Researcher: The surface in question is a mostly helical face of CowN, an alphaproteobacterial protein that sustains nitrogen fixation, and the binder is a nanobody.

The target sequence is: MNDQTPDRYVTFMGIACDTNADRLCEMLAARMAGNDSRWVAYFEKKLAENAQMGHDRLRFIGAQVNALMSFFEEEDDEAALALLWHIEHHCL

The starting nanobody is: QVQLVESGGGSAQPGGSLRLSCAVSGSIDGPHLAGWFRQAPGKQRELVARISPGGDRTNYADSVKGRFTISRDNGWNTVYLQSNSLKPEDSAVYYCNVLTYNDGTEEVYRYWGQGTQVTVSS

Modelled complex:
């Protein structure tokens, strides 16, 4: 099924890191949709800036950890908070 | 499998201090997000403080900022809440909480302690 046997990877956590970053950004987009929070305009701007610089999503998350934490706490999104801290500890 | 045991609760006078501890034991896969919540009779359980797995990032409810400090040990065995300048409105059962995220299942697992009573005289 999902058998992985890496015996030479120094950066195995790096592979999961990109997948987790994509998932967190999807969770961010879902919380922003139809939302009146002032954070929506903030993140739209920061996402656009990150994309314009050619930076990946993990770099976006690293630059925005405190803002993301504040937004997900305001939205009471515990799954996003847990994933955010997981990324911060393993990937940043 | 995971056990969280709070201690350090009790009675205090207004302006006093209590140090709450949460012992974390059992099978837990690596670092975890930890926090303290509280619940007064007739009220919803509310976040008091949360701390990152590395201990370097914290978040506090507005009602406790500047008075309460969350910390944890390097081995992830204990989470602390130093509760200073206590007020009668701080009276509640305080619960320790741990959240983990599993890469394979893409699910959050949440664990709670039994709670410890804090009572601040009016």

Modeller: Nothing here is measured: both the structures and the effects on binding come from a predictive model. Numbering runs sequentially along each chain, without an antibody scheme. The starting design, our first incumbent, has no reliable placement on the target.

Researcher: What does G54I/L99K do, in CDR2 and CDR3?

Modeller: Neither old residue has a defined partner. Predicted binding is reduced, and the start remains the incumbent. The variant also lacks a dependable pose, so contacts cannot explain the difference.

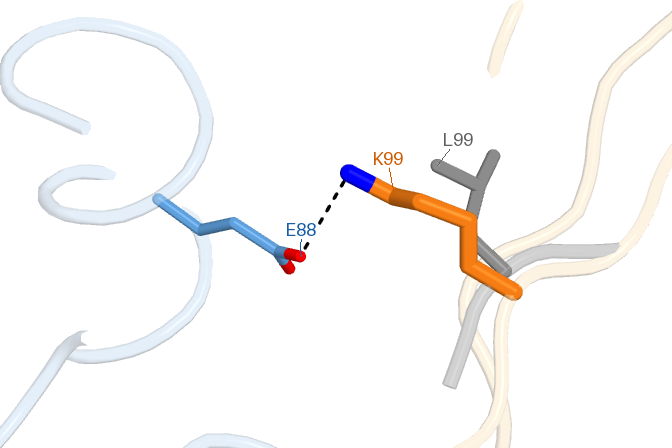
L99K near the target's Glu88, with the old binder laid onto the new pose; old side chains are gray, new ones orange and target residues blue. Throughout, dashed lines are the polar contacts of just the one model drawn; the text follows the consensus of the predictions, so the two can differ.

Researcher: And L33I/S52E, in CDR1 and CDR2?

Modeller: Leu33 and Ser52 have no assignable contacts. The pair is predicted to be damaging and is dropped, with the placement still uncertain.

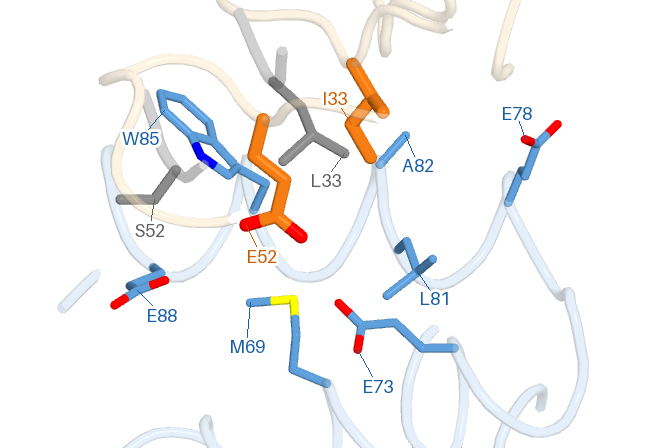
L33I/S52E with the target's Leu81, Ala82, Trp85 and Glu88.

Researcher: R50M/D103L swaps charges for hydrophobic side chains. What follows?

Modeller: Arg50 in CDR2 and Asp103 in CDR3 have no known partners yet. Predicted binding is reduced, again without a trustworthy pose, so the start stays.

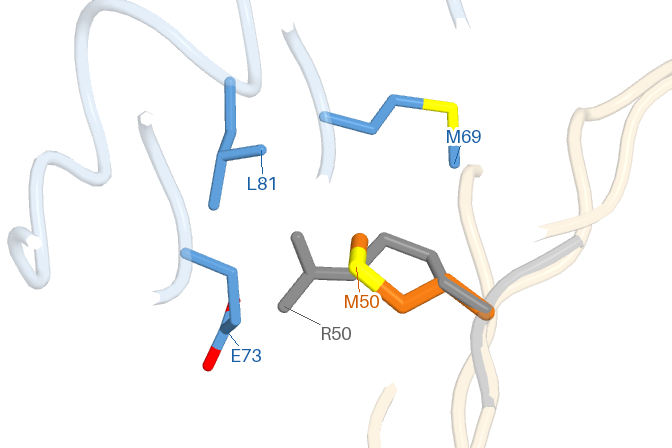
R50M near the target's Met69, Glu73 and Leu81, with the old binder laid onto the new pose.

Researcher: What about R50W alone?

Modeller: It puts a large aromatic ring in place of that same arginine. This is predicted to be damaging and is discarded. No reliable interface emerges to suggest why.

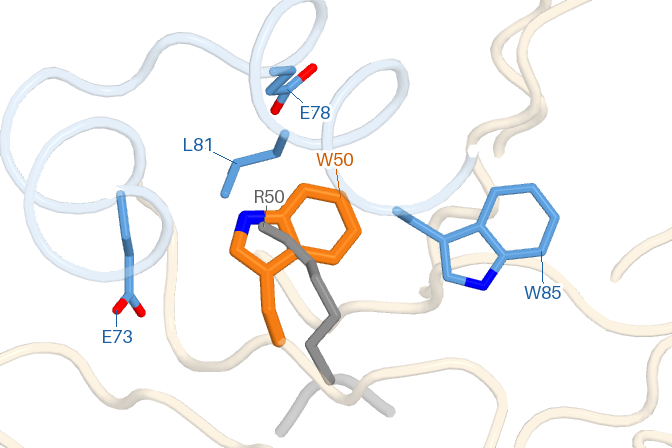
R50W with the target's Glu73, Glu78, Leu81 and Trp85.

Researcher: How does G54R/V108T fare?

Modeller: Gly54 in CDR2 and Val108 in CDR3 begin without defined contacts. Predicted binding is greatly improved, giving a new incumbent with a credible pose. The binder's Arg54 lies against the target's Trp85 and forms a salt bridge with Glu88, while Thr108 rests on the target's Ala79. Arginine can plausibly serve an aromatic ring and a neighbouring acid at once, though the replacements share the credit.

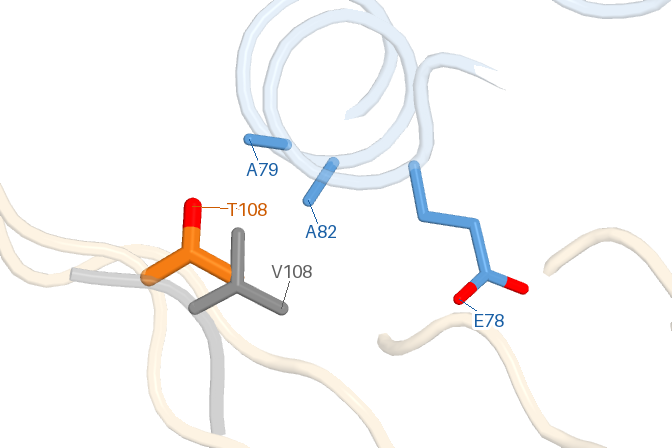
V108T with the target's Glu78, Ala79 and Ala82.

Researcher: What happens with D29S/G104A/T108V/R110N?

Modeller: Asp29 in CDR1 and Gly104 in CDR3 make no lasting contact. Thr108 touches the target's Ala79, and Arg110 in CDR3 pairs with its Glu78. The set is predicted to be damaging and is not kept. Val108 reaches Ala79 and Ala82, but Asn110 offers Glu78 only a hydrogen bond. The binder's Arg50 moves from the target's Asp76 to Glu73, and Arg54 leaves Trp85. The lost charge pair at 110 may contribute.

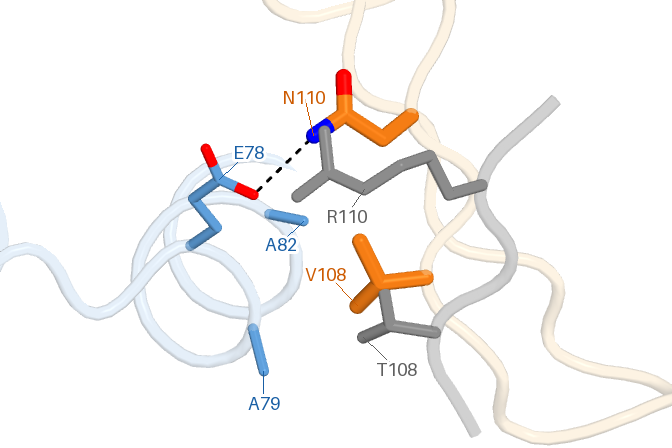
T108V and R110N with the target's Glu78, Ala79 and Ala82.

Researcher: And D103N/E106G, both in CDR3?

Modeller: Asp103 touches the target's Ala16 and hydrogen-bonds to Asn20 and His86, while Glu106 only grazes Thr19 and Arg23. This step is predicted to be advantageous and becomes the incumbent. Asn103 keeps the bond to Asn20 and leans on His86, Gly106 brushes Arg23, and the binder's Tyr101 gains contact with Ala82. Shedding a little-used glutamate may help the loop settle, but neither replacement is isolated.

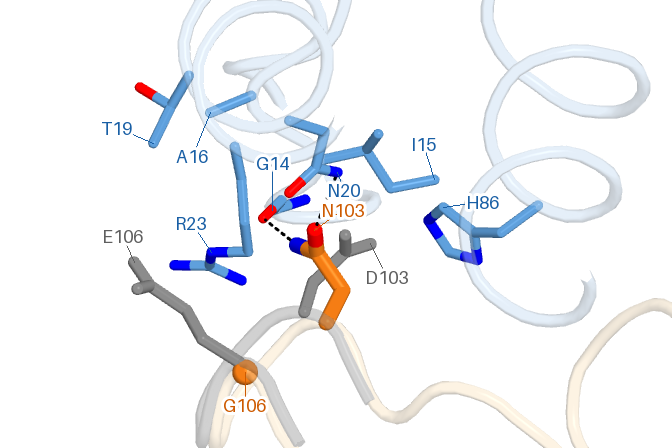
D103N/E106G with the target's Ala16, Thr19, Asn20, Arg23 and His86.

Researcher: What comes of R54Y/Y101F/G106N/R110L?

Modeller: Arg54 holds the target's Trp85 and Glu88, Gly106 skims Arg23, and Arg110 pairs with Glu78. Tyr101 hydrogen-bonds to Asn20 and Arg23 and nestles against Ala82, Leu83 and His86. Predicted binding is sharply reduced, so the incumbent stands. No dependable pose survives, perhaps because the salt bridges and the tyrosine hydroxyl disappear together.

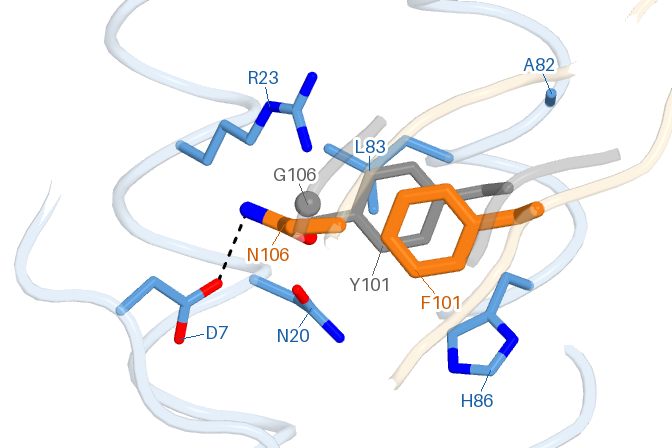
Y101F and G106N with the target's Asn20, Arg23, Ala82, Leu83 and His86.

Researcher: And S52W/T108D?

Modeller: Ser52 sits against the target's Trp85, and Thr108 against Ala79. The pair is predicted to be severely damaging and is rejected. The placement becomes unreliable: tryptophan may crowd Trp85, or aspartate may be unwelcome near the target's Glu78.

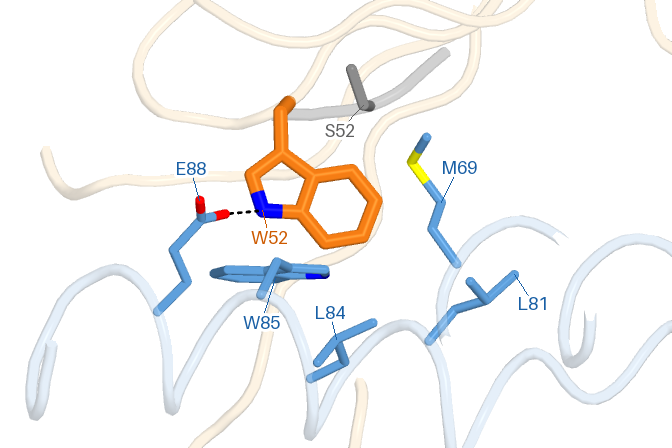
S52W with the target's Met69, Leu81, Trp85 and Glu88.

Researcher: What does A34M do in CDR1?

Modeller: Ala34 has no steady contact with the target. Predicted binding is improved, and Met34 joins the incumbent. It makes no steady contact either, so the interface does not explain the gain. Better packing within the nanobody is one possibility.

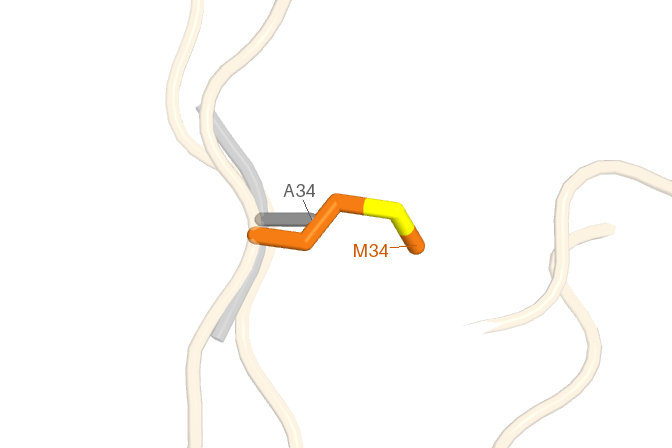
A34M, with no target residue close enough to be drawn.

Researcher: How about Y101W/N103E/G104A/G106Q, all in CDR3?

Modeller: Tyr101 bonds to the target's Asn20 and Arg23 and lies against Ala82, Leu83 and His86. Asn103 engages Asn20 and His86, Gly104 has no partner, and Gly106 now bonds to Arg23 through the backbone. The combination is predicted to be advantageous and is carried forward whole.

Trp101 gives up the tyrosine's hydrogen bonds but covers the target's Arg23, Met27, Ala82, Leu83 and His86. Glu103 touches Ile15 and hydrogen-bonds to Asn20, His86 and the Ala16 backbone. Gln106 keeps the backbone bond and adds one to Asn20, while Ala104 stays clear. The larger ring probably buries more surface while its neighbours satisfy the polar rim, though individual contributions are unknown.

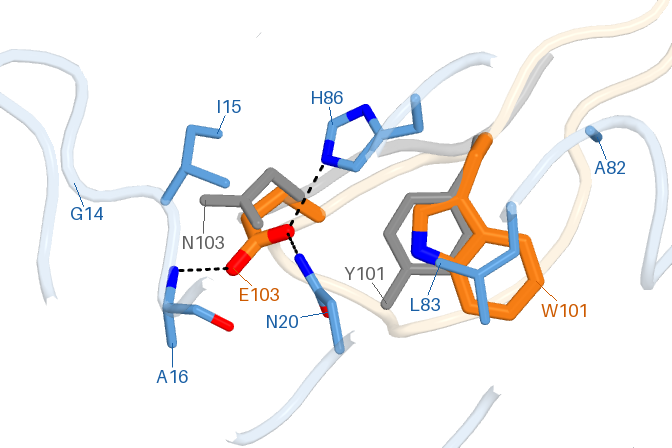
Y101W and N103E with the target's Ile15, Ala16, Asn20, Ala82, Leu83 and His86.

Researcher: What is the effect of E103Y/R110K?

Modeller: Glu103 makes those hydrogen bonds, and Arg110 pairs with the target's Glu78. Predicted binding is greatly reduced, and the incumbent holds. Lys110 preserves the salt bridge, but Tyr103 hardly reaches the target's Ala16, Asn20 and His86. The pose shifts, pulling the binder's Pro31 off Trp85, Leu33 off Ala82 and Arg50 off Asp76. Losing the glutamate's bonds seems the likelier cause.

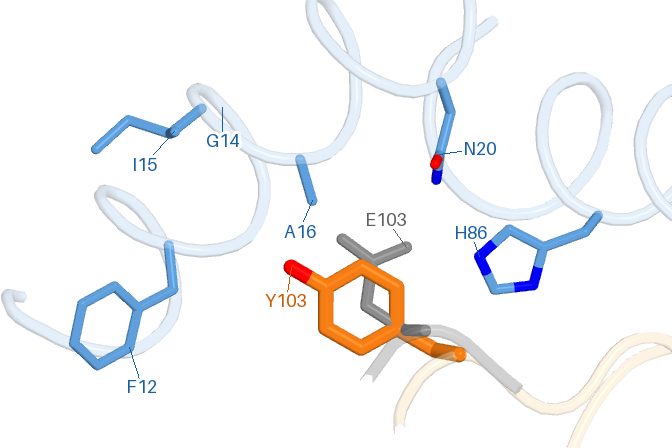
E103Y with the target's Ile15, Ala16, Asn20 and His86.

Researcher: And P31L/R57Y?

Modeller: Pro31 in CDR1 rests on the target's Trp85 and His89. Arg57 in CDR2 lies along Met69, hydrogen-bonds to Ser70 and pairs with Glu73. This step is predicted to be strongly damaging and is set aside. Leu31 retains only His89, and Tyr57 turns to Asn66, Met69 and Trp85, without the salt bridge. The binder's Arg54 loses Trp85, and its Asp56 comes close to the target's Glu88, probably adding repulsion.

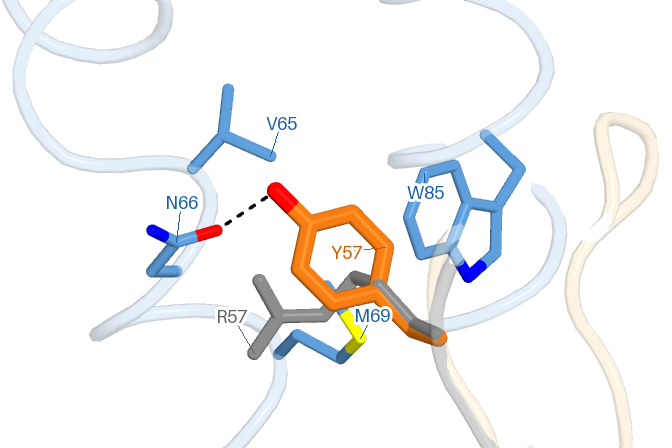
R57Y near the target's Val65, Asn66, Met69 and Trp85, with the old binder laid onto the new pose.

Researcher: What does R50Y do?

Modeller: Arg50 forms salt bridges with the target's Asp76 and Glu78. With this replacement alone, predicted binding is heavily reduced, so arginine stays. Tyr50 merely touches Glu73, while the binder's Pro31 and Arg54 lose Trp85 and Leu33 loses Ala82. The positive charge apparently anchors the binder on this acidic patch. That fits the earlier methionine and tryptophan variants, although their poses are uncertain.

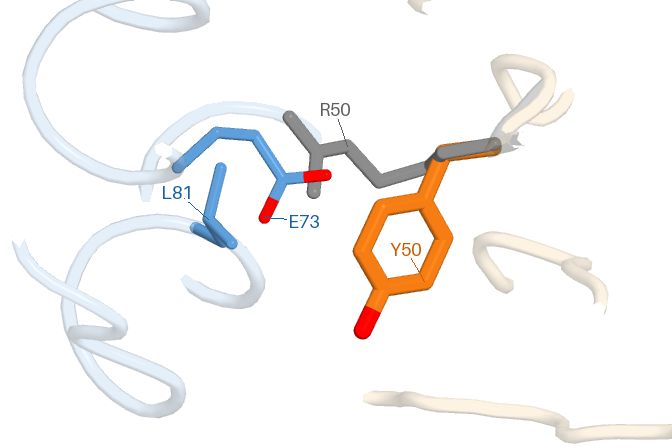
R50Y near the target's Glu73 and Leu81, with the old binder laid onto the new pose.

Researcher: And N59L, in CDR2?

Modeller: Asn59 lies against the target's Glu73. The replacement is predicted to be damaging and is not retained. Leu59 spreads over Met69, Ser70 and Glu73, but the binder's Arg50 trades Asp76 for Glu73, Pro31 loses Trp85 and Leu33 loses Ala82. Extra packing at the edge seems to draw the binder from its central contacts.

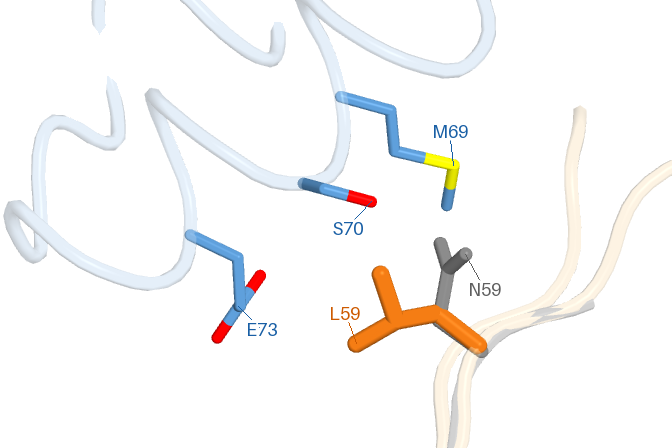
N59L near the target's Met69, Ser70 and Glu73, with the old binder laid onto the new pose.

Researcher: What about P31I/R54K/L99E/R110Y?

Modeller: Pro31 touches the target's Trp85 and His89, Arg54 holds Trp85 and Glu88, Leu99 lies on Glu78 and Ala82, and Arg110 pairs with Glu78. Predicted binding is drastically reduced, and the incumbent remains. The pose is no longer reliable. Placing an acid beside Glu78 while removing its positive partner is a plausible cause, though not an isolated one.

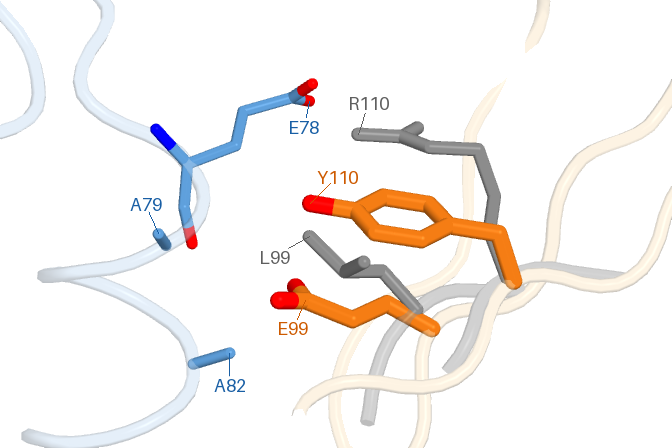
R110Y and L99E near the target's Glu78, Ala79 and Ala82, with the variant laid onto the earlier design's pose.

Researcher: Which design is best overall?

Modeller: The one carrying A34M/G54R/Y101W/D103E/G104A/E106Q/V108T relative to the start. Its predicted binding is greatly improved, with a confidently modelled interface.

Its sequence is: QVQLVESGGGSAQPGGSLRLSCAVSGSIDGPHLMGWFRQAPGKQRELVARISPRGDRTNYADSVKGRFTISRDNGWNTVYLQSNSLKPEDSAVYYCNVLTWNEATQETYRYWGQGTQVTVSS

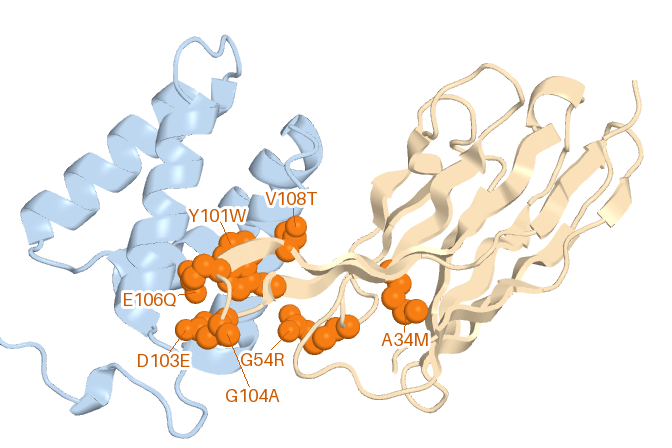
The whole final complex, with the target pale blue, the binder pale orange and side chains that differ from the start as orange spheres.

Researcher: What does this target want from a binder?

Modeller: The predictions favor positive side chains facing its acids: arginine at binder position 50 for Asp76 and Glu78, at 54 for Glu88, at 57 for Glu73 and at 110 for Glu78. They favor close packing around the target's Ala82 and Trp85 by the binder's Pro31, Leu33, Ser52, Pro53 and Leu99, with Thr108 on Ala79. In CDR3, they favor a large aromatic at 101 and hydrogen-bonding residues at 103 and 106 for the target's Asn20, Arg23 and His86, alongside the noncontacting Met34 in CDR1.

They disfavor tyrosine at 50 and leucine at 59. Less certainly, since these come in combinations, they disfavor bulk at 52, tyrosine at 57 or 103, and acids at 99 or 108 near the target's Glu78.